The target is the ribosomal silencing factor RsfS from Nitrospirales: MNPRSKALEAAQAAIETKARDIVIFEVGELTTIADYMVICSAQSHRQVQAVMRHVENRLKNLKTLPQSIEGTEAAVWILMDYGDIMVHIFTNDIREYYGLDSVWGDAPSQVFENEPSTMAAGRTMG

The starting design is a 93-residue minibinder: EVREFRRKVLELFEKIRESHDSEELDEAEEEFQEVPEELEEEAKSPKPNTETITSILKELFHILIDYLPKVGPGFGEPFPELLKAVARFISKQ

A model of the two together, with the target as the first chain:
């Protein structure tokens, strides 16, 4: 599975577990450590772990395994390193505190909306 | 650029030590100085390996994420500044 497809599947898994502020940064022109970074937020450390498990399970069903996963015990910032993509799952306060998004702000990015639900989730479909 | 990165790291660890001092800080600081040296050594080798260089750069993120939960977010600006220094160093390489 190519790197872009891995990033999209990880973002979809994050959507399904109701993560918020889901962004894919195309960072391959800025750094060699990954082609894409998927960054998302959850409301609690329990939800951070749930997002991580769903991303892991979704990609595992597509025969894609992480090289490493860091930060699972405290679950305020989990890094899932797949080699060509990195998935960052933060609690909201920790994402704002460290400001990782600003580091890659010059990269092309794509924002993903939360699931369409009874909440105001933007447009219904494109 | 290694020299500038190491100078910034030392400055940030000095600020962190104003409120916290531990063997974990000594170990983390040592790792943040050793990793750039490993990068220079691989870059100077007869056949530099790009995958090895990439793995060395990734190690900086892994060290940060392993270290940060042990200290917590209570030390003000030095930890976000350390993340920014690491990310800028990685982006320049």
């Amino acid at each position: 599975m190519n790197p872009r497809s891995k990033a999209l599947e990880a973002a979809q898994a994050a959507i399904e577990t109701k993560a918020r502020d889901i962004v894919i940064f195309e960072v391959g022109e800025l750094t060699t450590i990954a082609d894409y970074m998927v960054i998302c937020s959850a409301q609690s450390h329990r939800q951070v772990q749930a997002v991580m498990r769903h991303v892991e399970n979704r990609l595992k069903n597509l025969k894609t395994l992480p090289q490493s996963i860091e930060g699972t015990e405290a679950a305020v910032w989990i890094l899932m390193d797949y080699g060509d993509i990195m998935v960052h799952i933060f609690t909201n306060d920790i994402r704002e505190y460290y400001g990782l998004d600003s580091v890659w702000g010059d990269a092309p990015s794509q924002v993903f909306e939360n699931e369409p639900s009874t909440m105001a989730a933007g447009r219904t479909m494109g | 650029e290694v020299r500038e990165f190491r100078r910034k790291v030392l400055e940030l660890f000095e600020k962190i030590r104003e409120s916290h001092d531990s063997e974990e800080l000594d170990e983390a600081e040592e790792e943040f100085q050793e990793v750039p040296e490993e990068l220079e050594e691989e870059a100077k080798s007869p056949k530099p390996n790009t995958e090895t260089i990439t793995s060395i750069l990734k190690e900086l993120f892994h060290i940060l994420i392993d270290y940060l939960p042990k200290v917590g977010p209570g030390f003000g600006e030095p930890f976000p500044e350390l993340l920014k220094a690491v990310a800028r160093f990685i982006s320049k390489q």

The site spans the target's strand residues Glu70, Trp77, Leu79, Asp81, Met86 and His88, a helical stretch from Asp93 to Trp104, and neighbouring loops, including Leu30 to Ile33. The binder meets it with helices 3 and 4 and the loop between them. All structures and binding outcomes here are computed, not measured. Each trial is compared with the working design, the best one so far.

Trial 1 is p.Ile65Val/p.Lys84Glu. Binder Ile65 rests on target Glu70, Trp77 and Leu79, while Lys84 grazes target Tyr98. Introducing the pair raises predicted affinity, and both are carried forward. Valine keeps the same partners and glutamate makes no steady contact, so the contacts leave the gain unexplained.

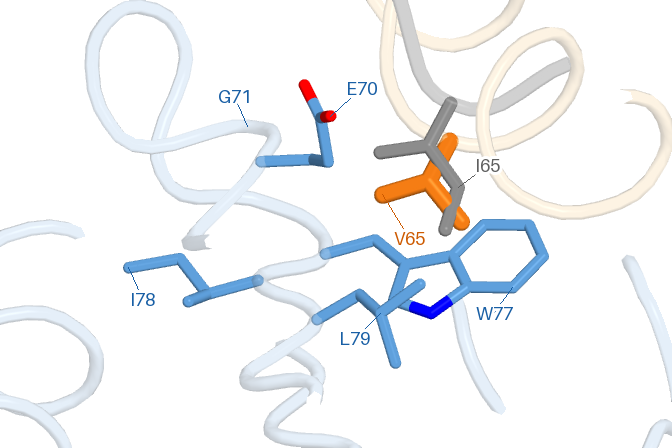
The p.Ile65Val substitution near target Glu70, Trp77 and Leu79, with the old side chain gray, the new one orange and target residues blue. Here and below, any dashes link polar atoms that lie close in one sampled model; the text follows the consensus of the predictions, so the two can differ.

Trial 2 is p.Thr54Ser/p.Leu57Ala/p.Lys58Leu. Binder Thr54 and Leu57 skim target Thr32 and Ile33. Lys58 lies against target Ile33 and Met86, forms a salt bridge with Asp81 and hydrogen-bonds to the Gly83 backbone. With these substitutions, the modelled complex seems far more loosely bound, and they are dropped. No reliable pose emerges. Leucine cannot make lysine's polar bonds, a plausible cause, though not an isolated one.

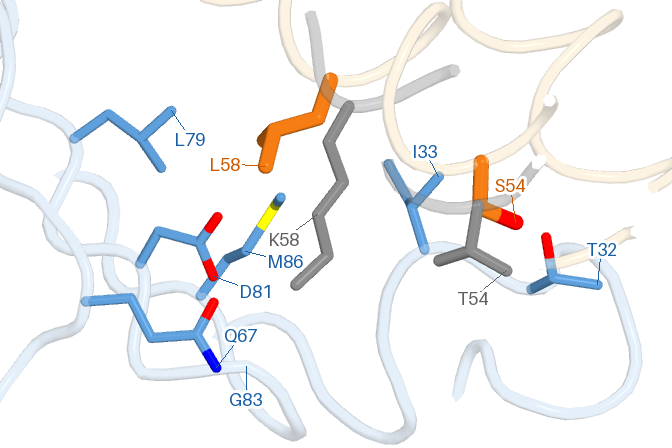
The p.Lys58Leu/p.Thr54Ser substitutions, laid onto the earlier pose, near target Thr32, Ile33, Asp81 and Gly83.

Trial 3 is p.Asp66Glu/p.Pro80Leu. Binder Asp66 sits near the like charge of target Glu70, and Pro80 touches target Tyr97. The prediction is reduced binding, so neither stays. Glutamate bonds to the target's Gly71 backbone but remains near Glu70, and leucine lies on target Tyr98 and Gly99. Binder Phe61 loses target Ile33, suggesting that the bulkier residues shift the fit.

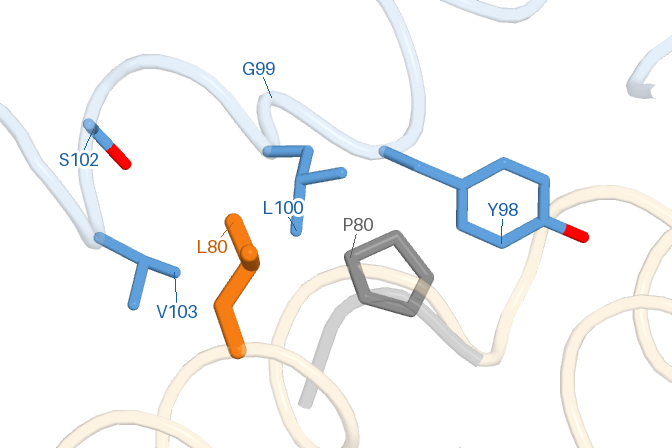
The p.Pro80Leu substitution near target Tyr98 and Gly99, with the old binder laid onto the new pose.

Trial 4 is p.Leu68Lys/p.Ile90Thr. Binder Leu68 brushes target Tyr98, and Ile90 sits against target Ile33. Introducing the pair sharply lowers predicted affinity, and it is discarded. The model finds no dependable pose. Both substitutions put polar groups beside hydrophobic surface, so either could be responsible.

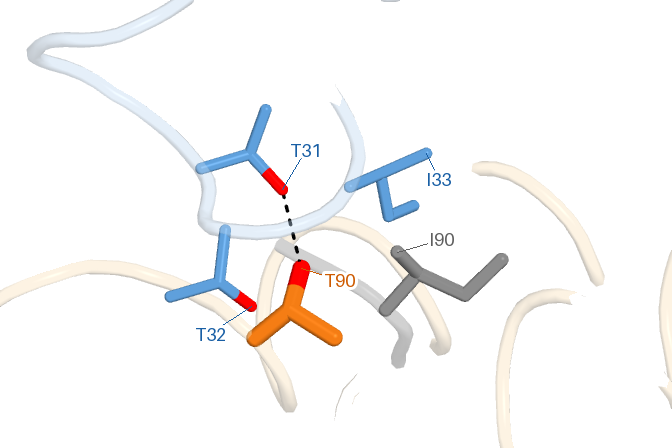
The p.Ile90Thr substitution near target Thr31, Thr32 and Ile33.

Trial 5 is p.Phe79Tyr/p.Ile90Glu. Binder Phe79 lies on target Tyr97 and Tyr98, and Ile90 on target Ile33. Here the modelled complex seems more loosely bound, and the working design stands. The new tyrosine keeps both partners, whereas glutamate loses its hold, which makes the missing hydrophobic contact the likelier cause.

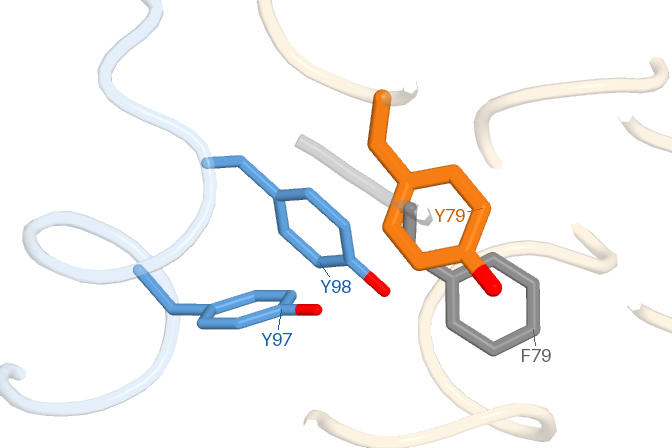
The p.Phe79Tyr substitution beside target Tyr97 and Tyr98.

Trial 6 is p.Phe61Tyr/p.Phe79Ala. Binder Phe61 nestles among target Ile33, Met86, His88 and Leu100, and Phe79 meets target Tyr97 and Tyr98. The prediction is enhanced binding, and both are adopted. Tyr61 reaches target Met37 and hydrogen-bonds to His88 and Trp104, so its hydroxyl seems to suit a partly polar pocket. Ala79 keeps only target Tyr98, but may make room for binder Leu68, which now settles against target Trp77 and Tyr98. Either substitution could contribute.

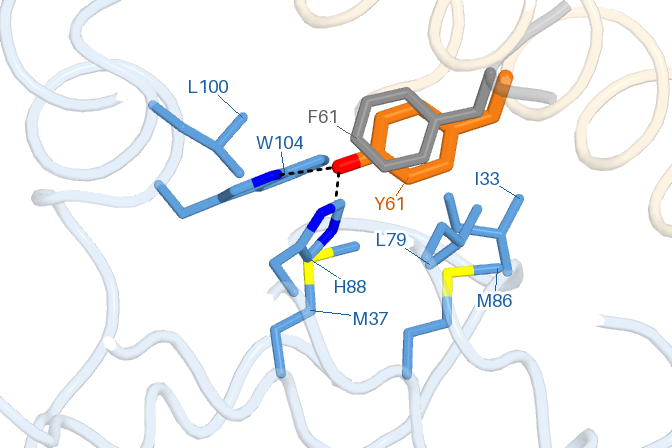
The p.Phe61Tyr substitution among target Ile33, Met37, Met86, His88 and Trp104.

Trial 7 is p.Lys58Arg/p.Pro69Ile/p.Pro73Met. Binder Lys58 engages target Ile33, Asp81 and Gly83; Pro69 touches target Trp77, and Pro73 target Ile94 and Tyr97. Introducing the set raises predicted affinity, and all three are kept. Arginine, with more hydrogen-bond donors, retains the salt bridge and adds bonds to target Gln67 and the Ile33 backbone. Ile69 extends to target Gly71, and Met73 to target Asp93. The gain may be shared among them.

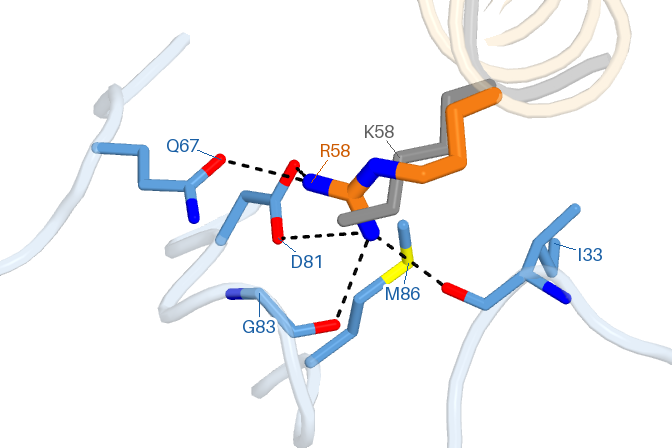
The p.Lys58Arg substitution near target Ile33, Gln67, Asp81 and Gly83.

Trial 8 is p.Arg58Lys/p.Ser91Leu. Binder Arg58 holds the network just described, while Ser91 hardly reaches target Leu30, Thr31 and Trp104. With this pair, the modelled complex seems about as tightly bound, and the working design is unchanged. Lysine keeps the salt bridge but gives up arginine's extra bonds, and leucine covers target Leu30 and Trp104. A loss and a gain may cancel, or both may matter little.

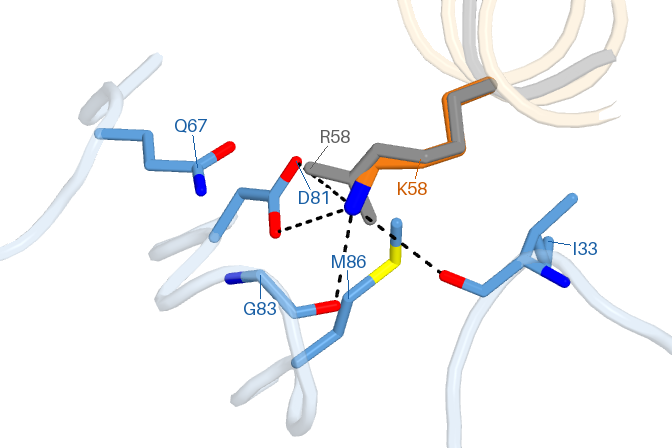
The p.Arg58Lys substitution near target Gln67, Asp81 and Gly83.

Trial 9 is p.Thr54His/p.Gly72Val/p.Met73Phe. Binder Thr54 hydrogen-bonds to target Thr32, the Gly72 backbone bonds to target Tyr98, and Met73 lies across target Asp93, Ile94 and Tyr97. Predicted binding is reduced, and the set is rejected. Both hydrogen bonds vanish, and phenylalanine finds no lasting partner. The loop may need flexible residues to lie against the target's helix.

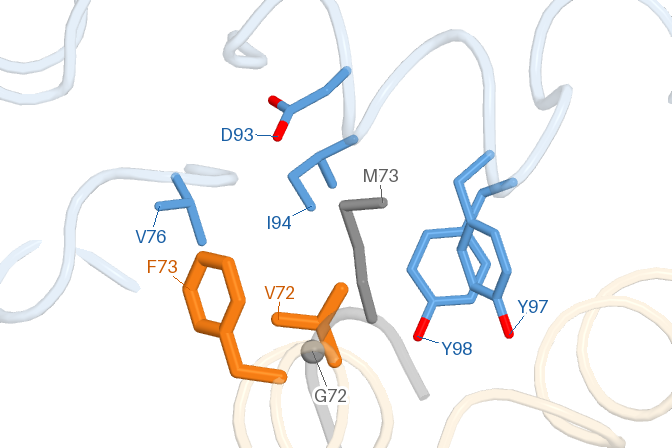
The p.Met73Phe/p.Gly72Val substitutions near target Asp93, Ile94, Tyr97 and Tyr98.

Trial 10 is p.Lys44Ser/p.Ala87Ile/p.Ser91Arg. Binder Lys44, in helix 2, has no steady target contact. Ala87 just grazes target Val103 and Trp104, and Ser91 target Leu30, Thr31 and Trp104. Introducing these raises predicted affinity, and all join the working design. Ser44 stays out of contact, while Ile87 packs against target Val103 and Trp104. Arg91 lies along target Leu30 and Trp104, bonds to the Val103 backbone and forms a salt bridge with Asp106. The larger side chains probably fill an underused patch.

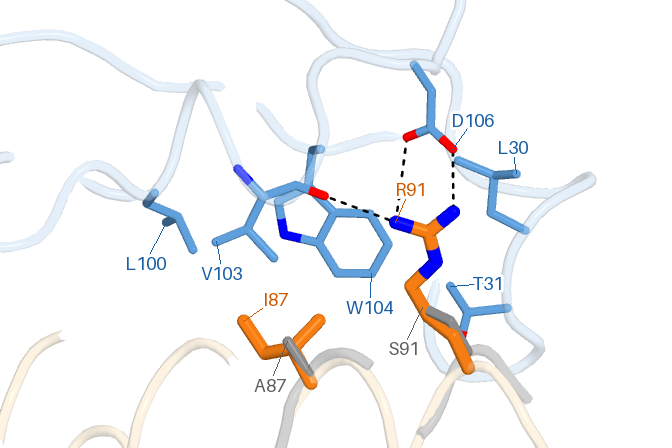
The p.Ser91Arg/p.Ala87Ile substitutions near target Leu30, Val103, Trp104 and Asp106.

Trial 11 is p.Asp66Arg/p.Phe75Glu. Binder Asp66 only skims target Glu70, and Phe75 has no steady partner. The modelled complex seems about as tightly bound, so neither is taken up. Glu75 stays out of contact. Arg66 forms a salt bridge with target Glu70, but competition from water may leave that pairing worth little.

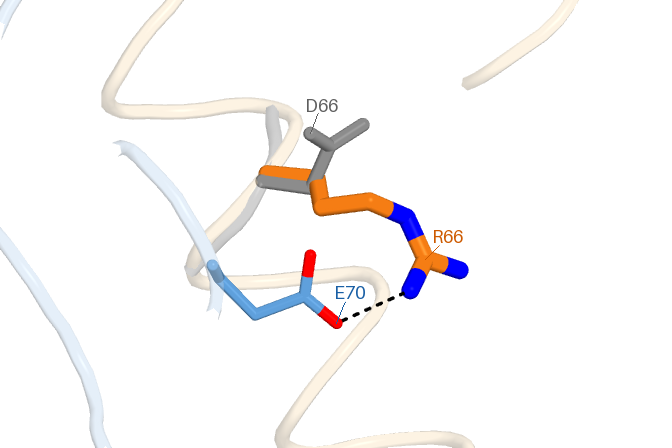
The p.Asp66Arg substitution beside target Glu70.

Trial 12 is p.Arg58Met/p.Leu68Ile/p.Met73Gln. Binder Arg58 makes its network around target Asp81, Leu68 rests on target Trp77 and Tyr98, and Met73 spans target Asp93, Ile94 and Tyr97. The prediction is greatly reduced binding, and all are dropped. There is no trustworthy pose to inspect. Losing the charge at 58 is a plausible cause, but the other substitutions also alter interface residues.

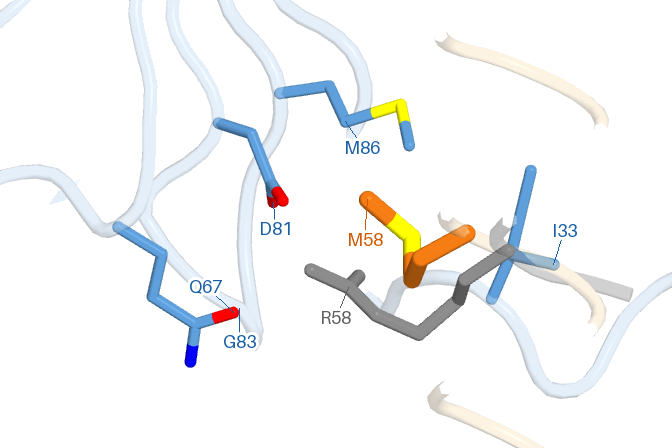
The p.Arg58Met substitution near target Gln67, Asp81 and Gly83.

Trial 13 is p.Leu83Trp/p.Arg91Tyr. Binder Leu83 touches target Tyr98 and Leu100, and Arg91 engages target Leu30, Val103, Trp104 and Asp106. Introducing the pair lowers predicted affinity, and it is set aside. Tryptophan spreads over target Trp77, Leu100, Val103 and Trp104, while tyrosine bonds to target Trp104 but cannot replace the salt bridge. Crowding or lost charge may outweigh the wider contact.

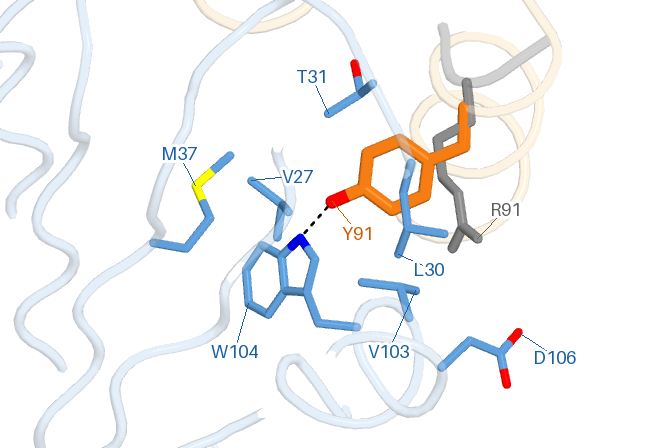
The p.Arg91Tyr substitution near target Thr31, Trp104 and Asp106.

Trial 14 is p.Arg58Ala/p.Tyr61Phe/p.Leu68Ile. Binder Arg58 pairs with target Asp81, Tyr61 bonds to target His88 within its pocket, and Leu68 meets target Trp77 and Tyr98. With these, the modelled complex seems far more loosely bound, and none is kept. The pose is unreliable. Stripping the polar groups from both 58 and 61 could explain this, as could the altered shape at 68.

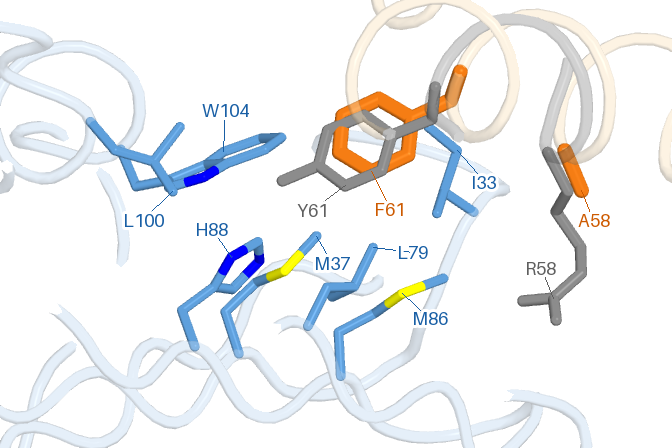
The p.Tyr61Phe/p.Arg58Ala substitutions near target Ile33, Met86 and His88.

Trial 15 is p.Glu1Gly/p.Gly76Asp. Binder Glu1 has no steady target contact, and the Gly76 backbone bonds to target Tyr97. Predicted binding is essentially unchanged, and the working design stands. Gly1 remains free, and Asp76 keeps the bond, probably because it needs no particular side chain.

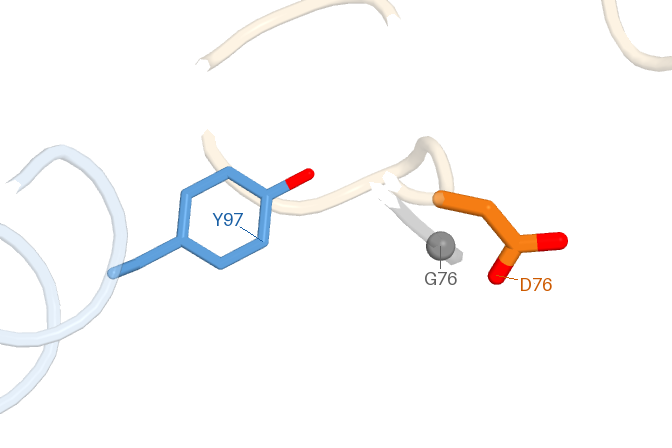
The p.Gly76Asp substitution beside target Tyr97.

Trial 16 is p.Arg58Ala/p.Val65Thr/p.Ala79Pro. Binder Arg58 engages target Ile33, Gln67, Asp81 and Gly83; Val65 sits on target Trp77 and Leu79, and Ala79 on target Tyr98. Introducing the set sharply lowers predicted affinity, and it is discarded. Ala58 merely brushes target Ile33, Thr65 keeps valine's partners, and Pro79 only skims target Tyr97. The lost arginine network is the leading suspect, though proline may also disturb helix 4.

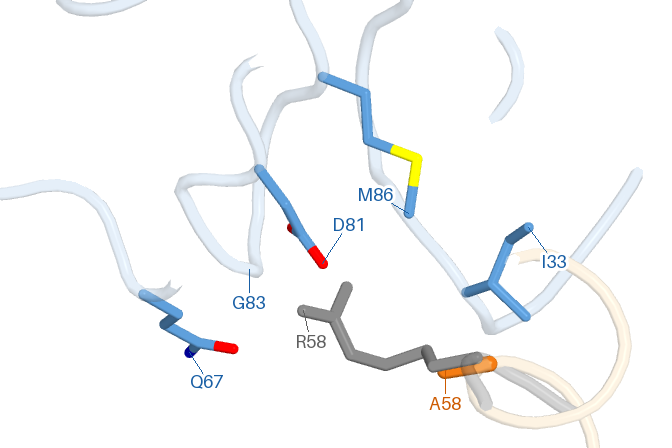
The p.Arg58Ala substitution near target Ile33, Asp81 and Gly83.

Trial 17 is p.Glu1Gly/p.Asp66Arg. Binder Glu1 makes no steady contact, and Asp66 grazes target Glu70. The modelled complex seems just about as tightly bound, and neither is retained. Gly1 finds no partner, and arginine again bridges to target Glu70, reinforcing the inference that this pairing adds little.

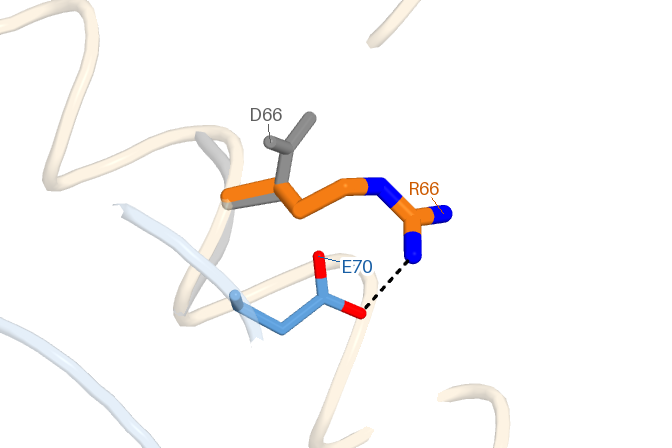
The p.Asp66Arg substitution next to target Glu70.

Trial 18 is p.Leu68Met/p.Arg91Tyr. Binder Leu68 lies on target Trp77 and Tyr98, and Arg91 reaches past target Leu30 and Trp104 to Asp106. The prediction is reduced binding, so the pair is dropped. Methionine preserves leucine's contacts, while tyrosine trades the salt bridge for a hydrogen bond to target Asp106. Together with trial 13, this points to tyrosine as a poor substitute at 91.

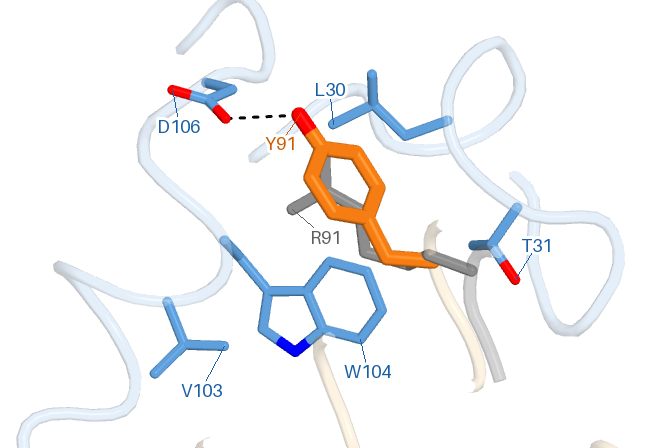
The p.Arg91Tyr substitution near target Leu30, Trp104 and Asp106.

Trial 19 is p.Phe75Ile/p.Arg91Lys. Binder Phe75 has no steady partner, and Arg91 engages target Leu30, Val103, Trp104 and Asp106. Introducing the pair keeps predicted affinity about level, and the working design stays. Ile75 remains out of contact, and lysine reproduces arginine's interactions, suggesting that either long, positively charged side chain serves.

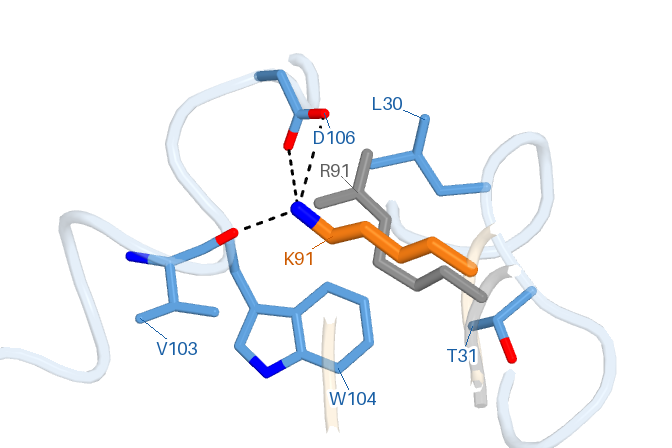
The p.Arg91Lys substitution near target Leu30, Val103, Trp104 and Asp106.

The best design overall comes from trial 10 and includes the substitutions of trials 1, 6 and 7. It is predicted to bind far better than the start, with a confidently modelled interface: EVREFRRKVLELFEKIRESHDSEELDEAEEEFQEVPEELEEEASSPKPNTETITSILRELYHILVDYLIKVGMGFGEPAPELLEAVIRFIRKQ

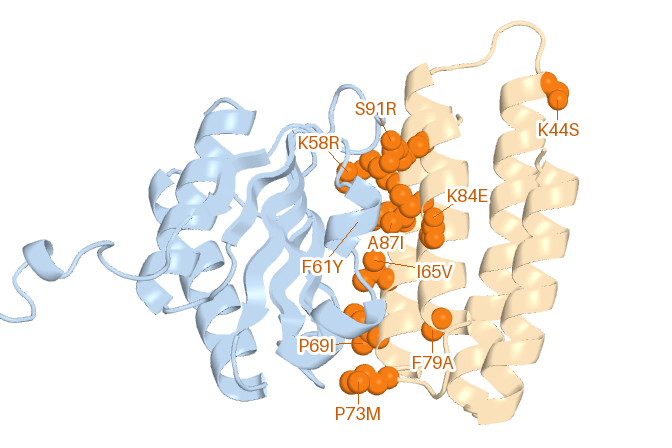
The final complex, with the target pale blue, the binder pale orange and side chains that differ from the start as orange spheres.

The predictions favor a binder with polar anchors set among hydrophobic contacts, although every trial combines substitutions, so single-position preferences remain inferences. On helix 3, position 58 wants arginine or lysine facing target Asp81; every variant with an uncharged residue there is predicted to bind far worse. Tyrosine suits 61, where it bonds to target His88. His62, never varied, bonds to target Glu70 and Asp81. Aliphatic residues at 65, 68 and 69 cover target Trp77 and its neighbours.

In the binder's loop, the favored pattern is Gly72 and Met73, with backbone bonds to target Tyr97 and Tyr98. On helix 4, it is compact Ala79 and Pro80 against those tyrosines, Leu83 against target Leu100, Ile87 against target Val103 and Trp104, and Ile90 against target Ile33. Arginine or lysine at 91 then reaches target Asp106.

Besides losing the charge at 58, the predictions argue against polar residues at 90 and tyrosine at 91, and more tentatively against replacing Leu68 or adding bulk at 72, 73, 80 and 83. The substitutions tried at 1, 75 and 76, and a salt bridge from 66 to target Glu70, bring no clear predicted gain.